# Reworking a nanobody against an HTH luxR-type domain

The target is an HTH luxR-type domain-containing protein from Alcaligenaceae, possibly one domain of it: MPDPAAAPSGPSACPGAAGHPRQADLTRRERDILPYLISGKSNKYISIELSISSRTAEAHRANILRKMGVRSTMELACRMCPHRQARE

The starting binder is this nanobody, with residues numbered sequentially along the chain: EVQLQESGGGLVQAGGSLRLSCAASGRTFSTLTMGWFRQAPGKEREFVAEITSKIPFFYYADSVKGRFTISRDNAKNTVYLQMNSLKPEDTAVYYCAARRISLGEFAYWGQGTQVTVSS

Computed backbone of the complex, before any changes:
């Protein structure tokens, strides 16, 4: 008897991401890039917005993923969920 | 060039609320990272809150998390700081600050607005 699977219409939940040990190692510039990175913006987009080269944007992206200990921008977005809400 | 003018400061009893406003003049407000800092008498200026530009992220000092909320209205070139559950230790001159996202340091500062929280 299959459940009529209630599609989870829930909010984007980011369980347990607060206080990740590597977050404190991010530089100011890396934190500036985070909103664009987790929103799926390309290195070219980021380079234009921040007035840096695409190579520099790529380097920051790589450093952020490494420092946060994540393998993808989706995983990264969960770590940064508390910073996306004004009520924090 | 960007010029910043704070308003909304004043005297309030502990537990009360105030909303600070910071009007920005000049171009490209929507590309600026905006922040609030404060300086109590005899202390160094300290970070309070920051909101990034087009895709907003919100950062708060630990001492204000859960009580203060930063927001911005790009149509009005204005950033706000809603301060709830105010405590006497929140007494300070509050400064609005801005930086271009391409810079790491806040480069534009307002004149400050006094917030006094009486017990």
């Amino acid at each position: 008897m299959p459940d009529p699977a209630a599609a989870p219409s829930g909010p984007s939940a980011c369980p347990g991401a607060a206080g990740h040990p590597r977050q404190a190692d991010l530089t100011r510039r890396e934190r500036d890039i985070l909103p664009y990175l987790i929103s799926g913006k390309s290195n070219k987009y980021i380079s234009i917005e921040l007035s840096i080269s695409s190579r520099t944007a790529e380097a920051h992206r790589a450093n952020i993923l490494r420092k946060m200990g994540v393998r993808s921008t989706m995983e990264l977005a969960c770590r940064m969920c508390p910073h996306r809400q004004a009520r924090e | 060039e960007v010029q910043l003018q704070e308003s909304g400061g004043g005297l309030v009893q502990a537990g009360g609320s105030l909303r600070l406003s910071c009007a920005a003049s000049g171009r490209t407000f929507s590309t600026l990272t905006m922040g609030w800092f404060r300086q109590a008498p005899g202390k160094e200026r300290e970070f309070v809150a920051e909101i990034t530009s087009k895709i907003p992220f919100f950062y708060y000092a630990d001492s204000v998390k859960g009580r203060f909320t930063i927001s911005r209205d790009n149509a009005k070139n204005t950033v706000y700081l809603q301060m709830n559950s105010l405590k006497p230790e929140d007494t300070a001159v509050y400064y609005c600050a801005a930086r271009r996202i391409s810079l790491g340091e806040f480069a534009y500062w307002g004149q400050g607005t006094q917030v006094t929280v009486s017990s």

Nothing here was measured in a laboratory; the structures and the outcomes alike are computed predictions.

1. What happens when I55→V, in the binder's CDR2 loop, is combined with G104→L in CDR3? The predicted effect is negative, and the starting nanobody stays the parent. The first mutation trims a greasy side chain slightly, while the second adds one where there was none. Neither the parent nor this design settles into a placement the model trusts, so contacts cannot explain the result, and the two mutations cannot be told apart.

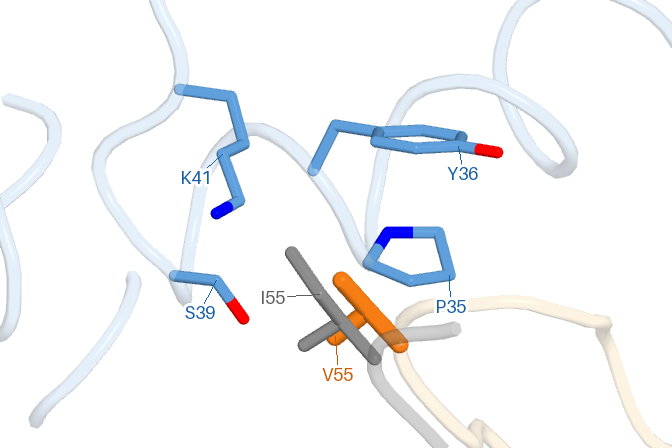
Close-up of I55→V, with the old side chain in gray, the new one in orange and the target's P35, Y36, S39 and K41 in blue. Dashes in these pictures mark polar contacts in a single prediction; the description keeps to bonds found in a majority of the models.

2. How does the parent respond to E50→I, at the start of CDR2? This design scores below it, so the parent is unchanged. The mutation swaps a negatively charged side chain for a hydrophobic one. Again there is no dependable pose before or after, and the reason for the drop stays open.

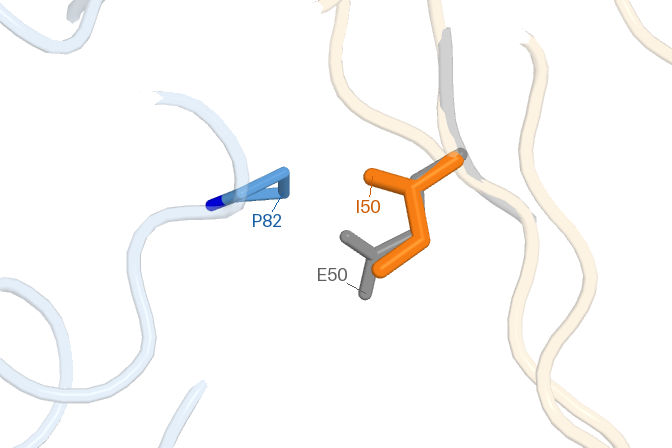
Close-up of E50→I, with the old binder laid onto the new pose and the target's P82 drawn.

3. What if position 50 becomes small and polar while a neighbor in CDR2 turns hydrophobic, through E50→S and T52→I together? The predicted effect is negative, and the parent is kept. Serine removes the charge of E50, and isoleucine replaces the small, polar T52. With no reliable contacts on either side of the comparison, the result cannot be assigned to one mutation or the other.

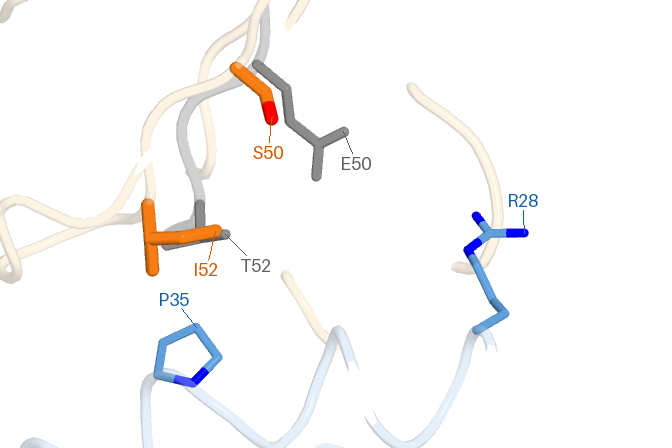
Close-up of T52→I and E50→S, with the target's R28 and P35 drawn.

4. What does a large aromatic side chain do at position 52, as in T52→F? The predicted effect is strongly positive, and this design becomes the new parent. T52 had no trustworthy contacts, whereas F52 now rests against the target's D32, P35 and Y36. A likely reason is that the broad, hydrophobic ring suits P35 and Y36 better than a small, polar threonine does.

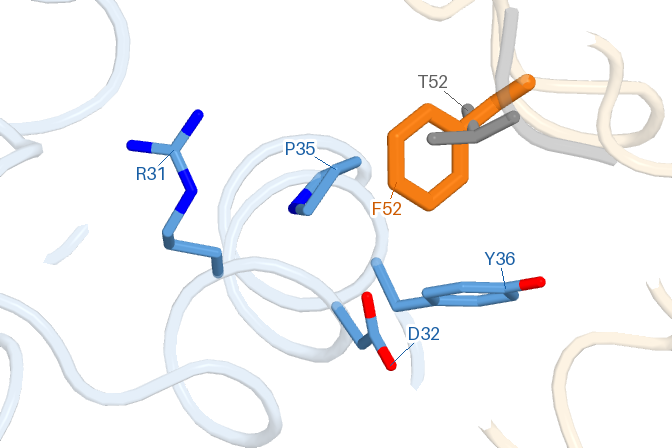
Close-up of T52→F, with the target's R31, D32, P35 and Y36 drawn.

5. Can CDR3 take a proline in the middle, through I101→P? It scores far below the parent, which stays in place. In the parent, I101 lies against the target's D32, E49 and L50, and its backbone hydrogen-bonds to R29. P101 keeps that hydrogen bond but touches only E49 with its side chain. S102 gains a backbone hydrogen bond to R29, while Y59 loses its contact with Q23. The smaller proline probably fills the space beside L50 less well.

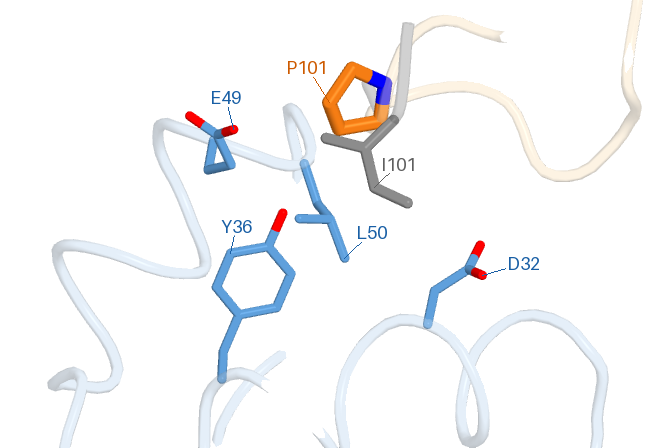
Close-up of I101→P, with the target's D32, Y36, E49 and L50 drawn.

6. Is any hydrophobic side chain enough at position 52, or does F52→I change the picture? This design scores below the parent, so F52 is retained. I52 still meets the target's P35 and Y36 but no longer reaches D32. Elsewhere, I55 loses K41 and F58 loses P82, although the backbones of S53 and S102 gain hydrogen bonds to Y36 and R29. Isoleucine has no aromatic ring and is smaller, which may be why it covers this patch less fully.

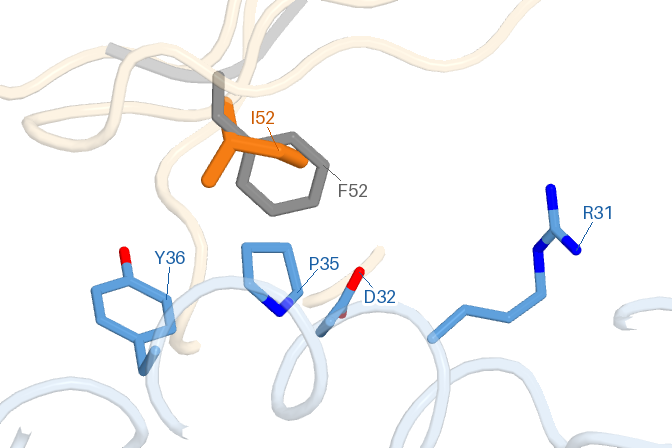
Close-up of F52→I, with the target's R31, D32, P35 and Y36 drawn.

7. Does G104→L, tried now on its own, give CDR3 a useful side chain? The predicted effect is neutral: the design scores level with the parent, which is not replaced. The backbone at 104 keeps its hydrogen bond to the target's R28, and L104 adds contact with R28 and R29. S102 also gains a backbone hydrogen bond to R29, but Y59 lets go of Q23. The gains and the loss may roughly cancel.

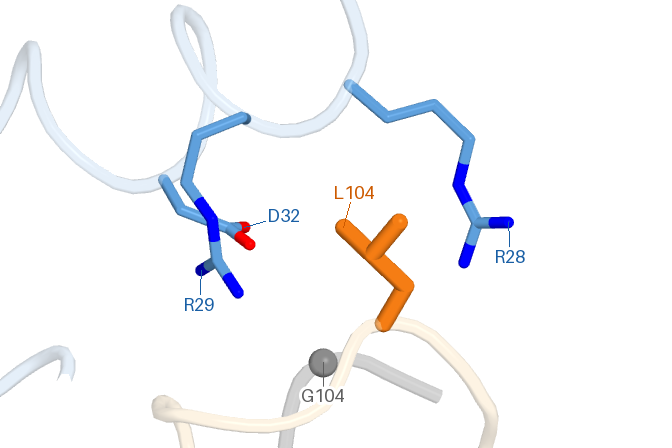
Close-up of G104→L, with the target's R28, R29 and D32 drawn.

8. What follows when two CDR2 residues change at once, I51→Y and P56→N? The predicted effect is negative, and the parent stands. I51 only grazed the target's Q85, and Y51 finds no steady partner. P56 had lain against Q85 and shared a backbone-to-backbone hydrogen bond with it; N56 merely brushes it. Further along, F52 loses D32 and F57 loses L34, while S102 gains a backbone hydrogen bond to R29. E50 also moves away from the like-charged D32, which should do no harm. The lost packing may outweigh these gains, but the pair leaves the blame unassigned.

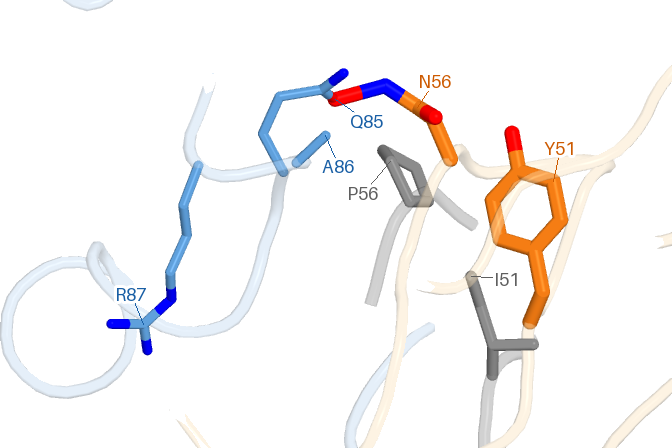
Close-up of P56→N and I51→Y, with the target's Q85, A86 and R87 drawn.

9. Could an aromatic ring work at position 56 if position 52 turns polar, through F52→N and P56→Y? This design scores far below the parent, which is kept. The model no longer finds a pose it trusts, so F52's contacts with the target's D32, P35 and Y36 and P56's with Q85 all lose their support. Small, polar asparagine is probably a poor substitute for phenylalanine beside P35, though the part played by Y56 is unknown.

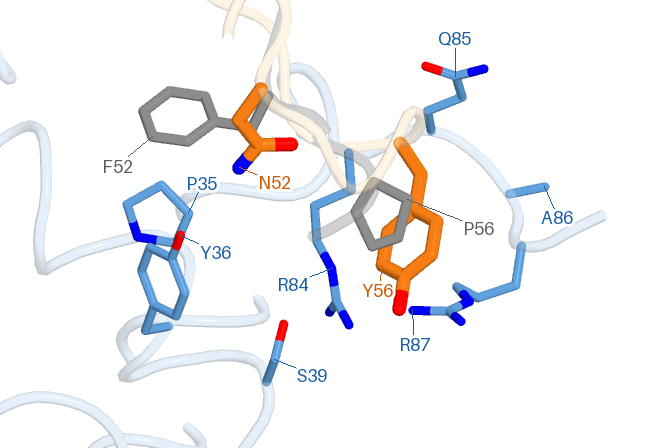
Close-up of P56→Y and F52→N, with the variant laid onto the parent's pose and the target's P35, Y36, S39, R84, Q85, A86 and R87 drawn.

10. How much rests on the tyrosine near the end of CDR2, if Y59→T removes its ring? The predicted effect is negative, and Y59 stays in the parent. Y59 lies against the target's Q23 and R31, and its side chain hydrogen-bonds to the backbone of R31. T59 does no more than skim H83. F52 also loses D32 and F57 loses L34, while S102 gains a backbone hydrogen bond to R29. Threonine is likely too small to replace the aromatic contact.

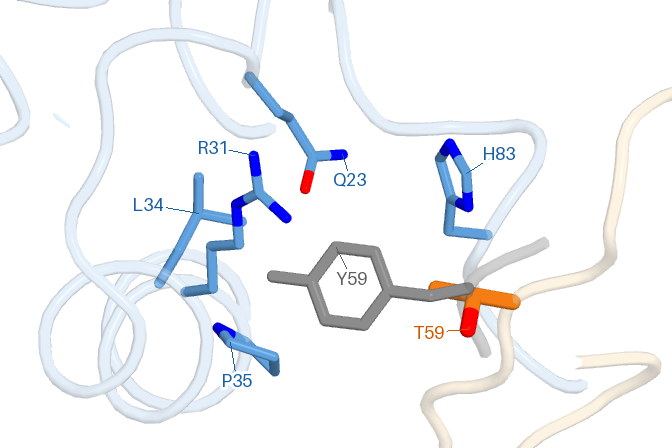
Close-up of Y59→T, with the target's Q23, R31, L34, P35 and H83 drawn.

11. Would a bigger hydrophobic side chain in CDR3 do more than isoleucine, as in I101→W? It scores far below the parent, and I101 is kept. The parent's contacts with the target's R29, D32, E49 and L50 have no dependable counterpart, because the model offers no convincing pose. Tryptophan may simply be too bulky for the space that I101 fills.

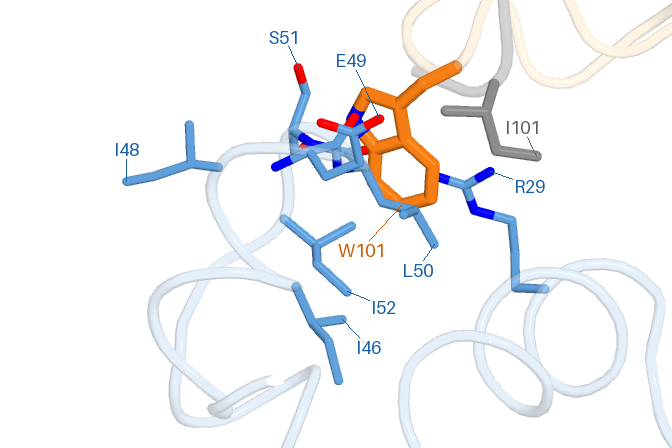
Close-up of I101→W, with the variant laid onto the parent's pose and the target's R29, I46, I48, E49, L50, S51 and I52 drawn.

12. What does a longer polar side chain bring next door, through S102→Q? The predicted effect is close to nil, and the parent is not replaced. Q102 keeps the contact with the target's L50, adds S51, and hydrogen-bonds through its side chain to the backbone of E49. E50 also forms a salt bridge with R28. Against this, F52 loses Y36, I55 loses K41, and the backbone of G104 loses its hydrogen bond to R28. New polar contacts may be offset by the lost ones.

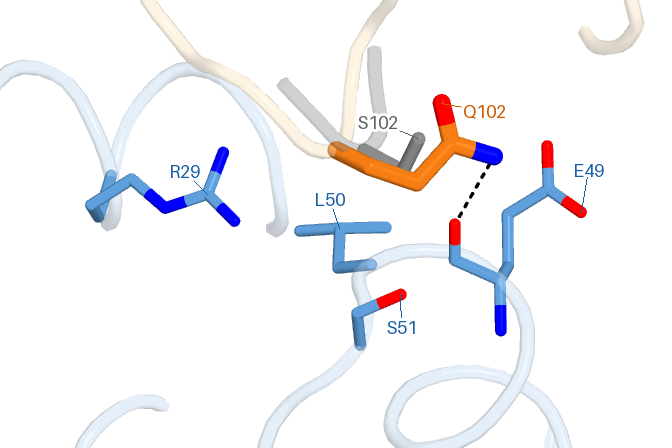
Close-up of S102→Q, with the target's R29, E49, L50 and S51 drawn.

13. Can one aromatic residue in CDR2 grow while another shrinks, with F52→W and F57→V? This design scores far below the parent, which remains. F52 had met the target's D32, P35 and Y36, and F57 had met L34, P35, I38, M80, H83 and R84. With both changed, no reliable pose is left. Valine is much smaller than phenylalanine and may leave part of that broad patch uncovered, but the effect of W52 cannot be separated from it.

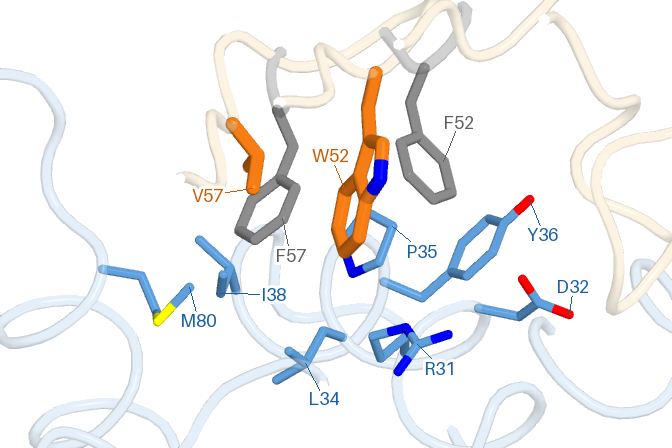
Close-up of F57→V and F52→W, with the target's R31, D32, L34, P35, Y36, I38 and M80 drawn.

14. With the acidic D32 and E49 close by on the target, does a positive charge suit position 101, as in I101→R? The predicted effect is strongly negative, and I101 stays. R101 does form a salt bridge with E49, but its contacts with D32 and L50 disappear, as does the backbone hydrogen bond to R29. I55 also loses K41, and F58 loses P82 and its backbone hydrogen bond to H83. One salt bridge apparently does not repay the lost hydrophobic contact.

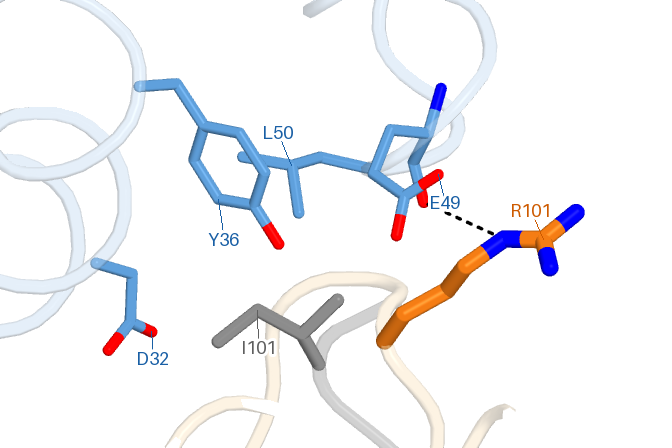
Close-up of I101→R, with the target's D32, Y36, E49 and L50 drawn.

15. What if two hydrophobic CDR2 residues are cut down together, I55→V and F58→T? The predicted effect is positive, and this design becomes the new parent. V55 keeps all of I55's neighbors on the target: P35, Y36, S39 and K41. T58 keeps a backbone hydrogen bond to H83 but trades F58's contacts with P82, H83, R84 and Q85 for one with A86. The pose shifts: Y59 gains P35, while K54 loses E49 and P56 loses Q85. The smaller side chains may permit a better overall fit, but neither mutation can claim the gain alone.

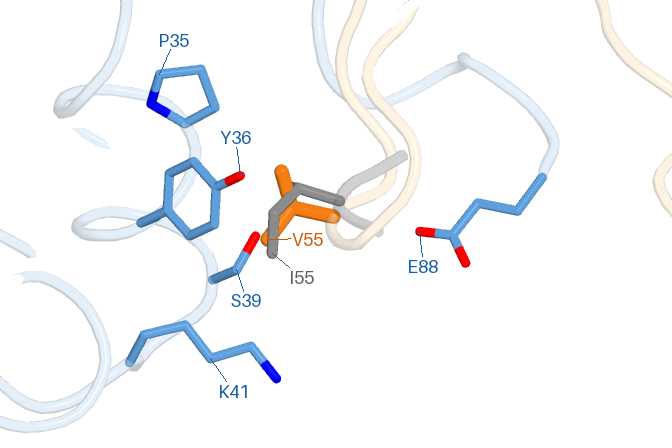
Close-up of I55→V, with the target's P35, Y36, S39, K41 and E88 drawn.

16. Does the shifted pose have room for E50→Y together with P56→N? This design scores far below the parent, which is unchanged. The contacts do not readily explain so large a drop: E50 had no steady partner, and P56 only grazed the target's S39, H83, R84 and A86. Afterwards the model has no pose it trusts, and the two mutations cannot be separated.

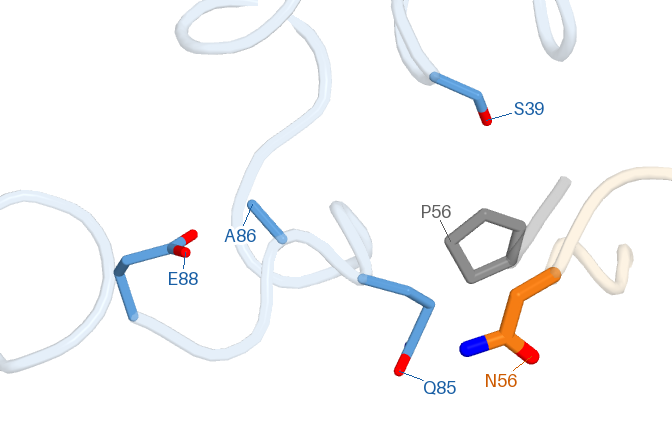
Close-up of P56→N, with the target's S39, Q85, A86 and E88 drawn.

17. How does the parent take V55→L with Y59→R, one a modest enlargement and the other an exchange of an aromatic ring for a positive charge? The predicted effect is strongly negative, and the parent is kept. V55 had rested against the target's P35, Y36, S39 and K41. Y59 had touched R31 and P35, with its side chain hydrogen-bonded to the backbone of R31. None of this survives in a dependable pose. Losing the tyrosine ring probably hurts, as threonine at 59 also suggests, but L55 may contribute.

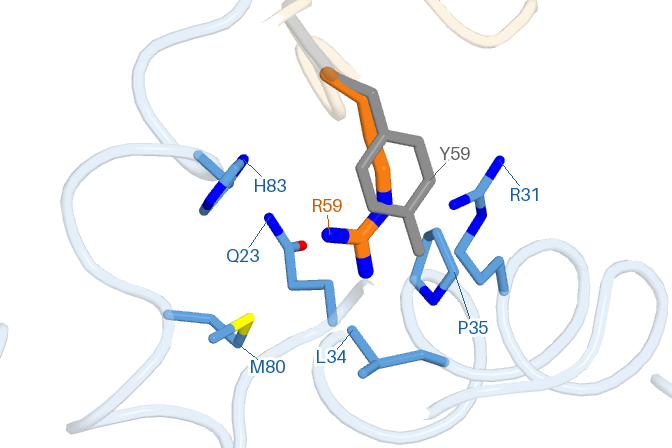
Close-up of Y59→R, with the variant laid onto the parent's pose and the target's Q23, R31, L34, P35, M80 and H83 drawn.

The best design overall carries T52→F, I55→V and F58→T. It scores far above the starting nanobody, with moderate confidence in its predicted interface: EVQLQESGGGLVQAGGSLRLSCAASGRTFSTLTMGWFRQAPGKEREFVAEIFSKVPFTYYADSVKGRFTISRDNAKNTVYLQMNSLKPEDTAVYYCAARRISLGEFAYWGQGTQVTVSS

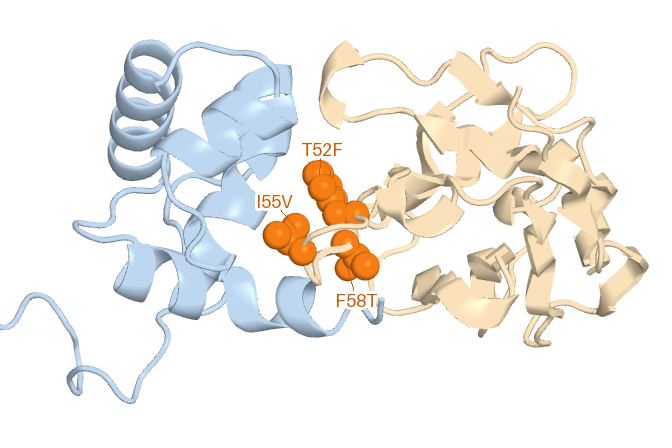
The whole final complex, with the target in pale blue, the binder in pale orange and the side chains that differ from the start shown as orange spheres.

What does this target want from a binder? The predictions favor a hydrophobic CDR2 surface supported by a compact hydrophobic residue in CDR3. At position 52, phenylalanine serves the patch of D32, P35 and Y36 best; threonine and isoleucine score lower, while asparagine and tryptophan failed only in company with other mutations. F57 covers L34, P35, I38, M80 and H83, so a large aromatic residue looks sensible there, though its one replacement was also paired.

Position 59 favors tyrosine, which combines a ring with a hydrogen bond to the backbone of R31. Position 101 gives the clearest warning: proline, tryptophan and arginine each score far lower on their own, so isoleucine is the side chain to keep beside D32, E49 and L50. At 55 and 58, valine and threonine work well as a pair, but their separate merits are unknown.

Positions 102 and 104 look more tolerant, since S102→Q and G104→L each change little when made alone. R99, never varied, forms a salt bridge with D32 but also lies near the like-charged R28. The predictions advise against giving up the aromatic residues at 52 and 59, or trading I101 for bulk or charge. Changes at 50 and 56 also went badly, but mostly in pairs, so caution there rests on weaker evidence.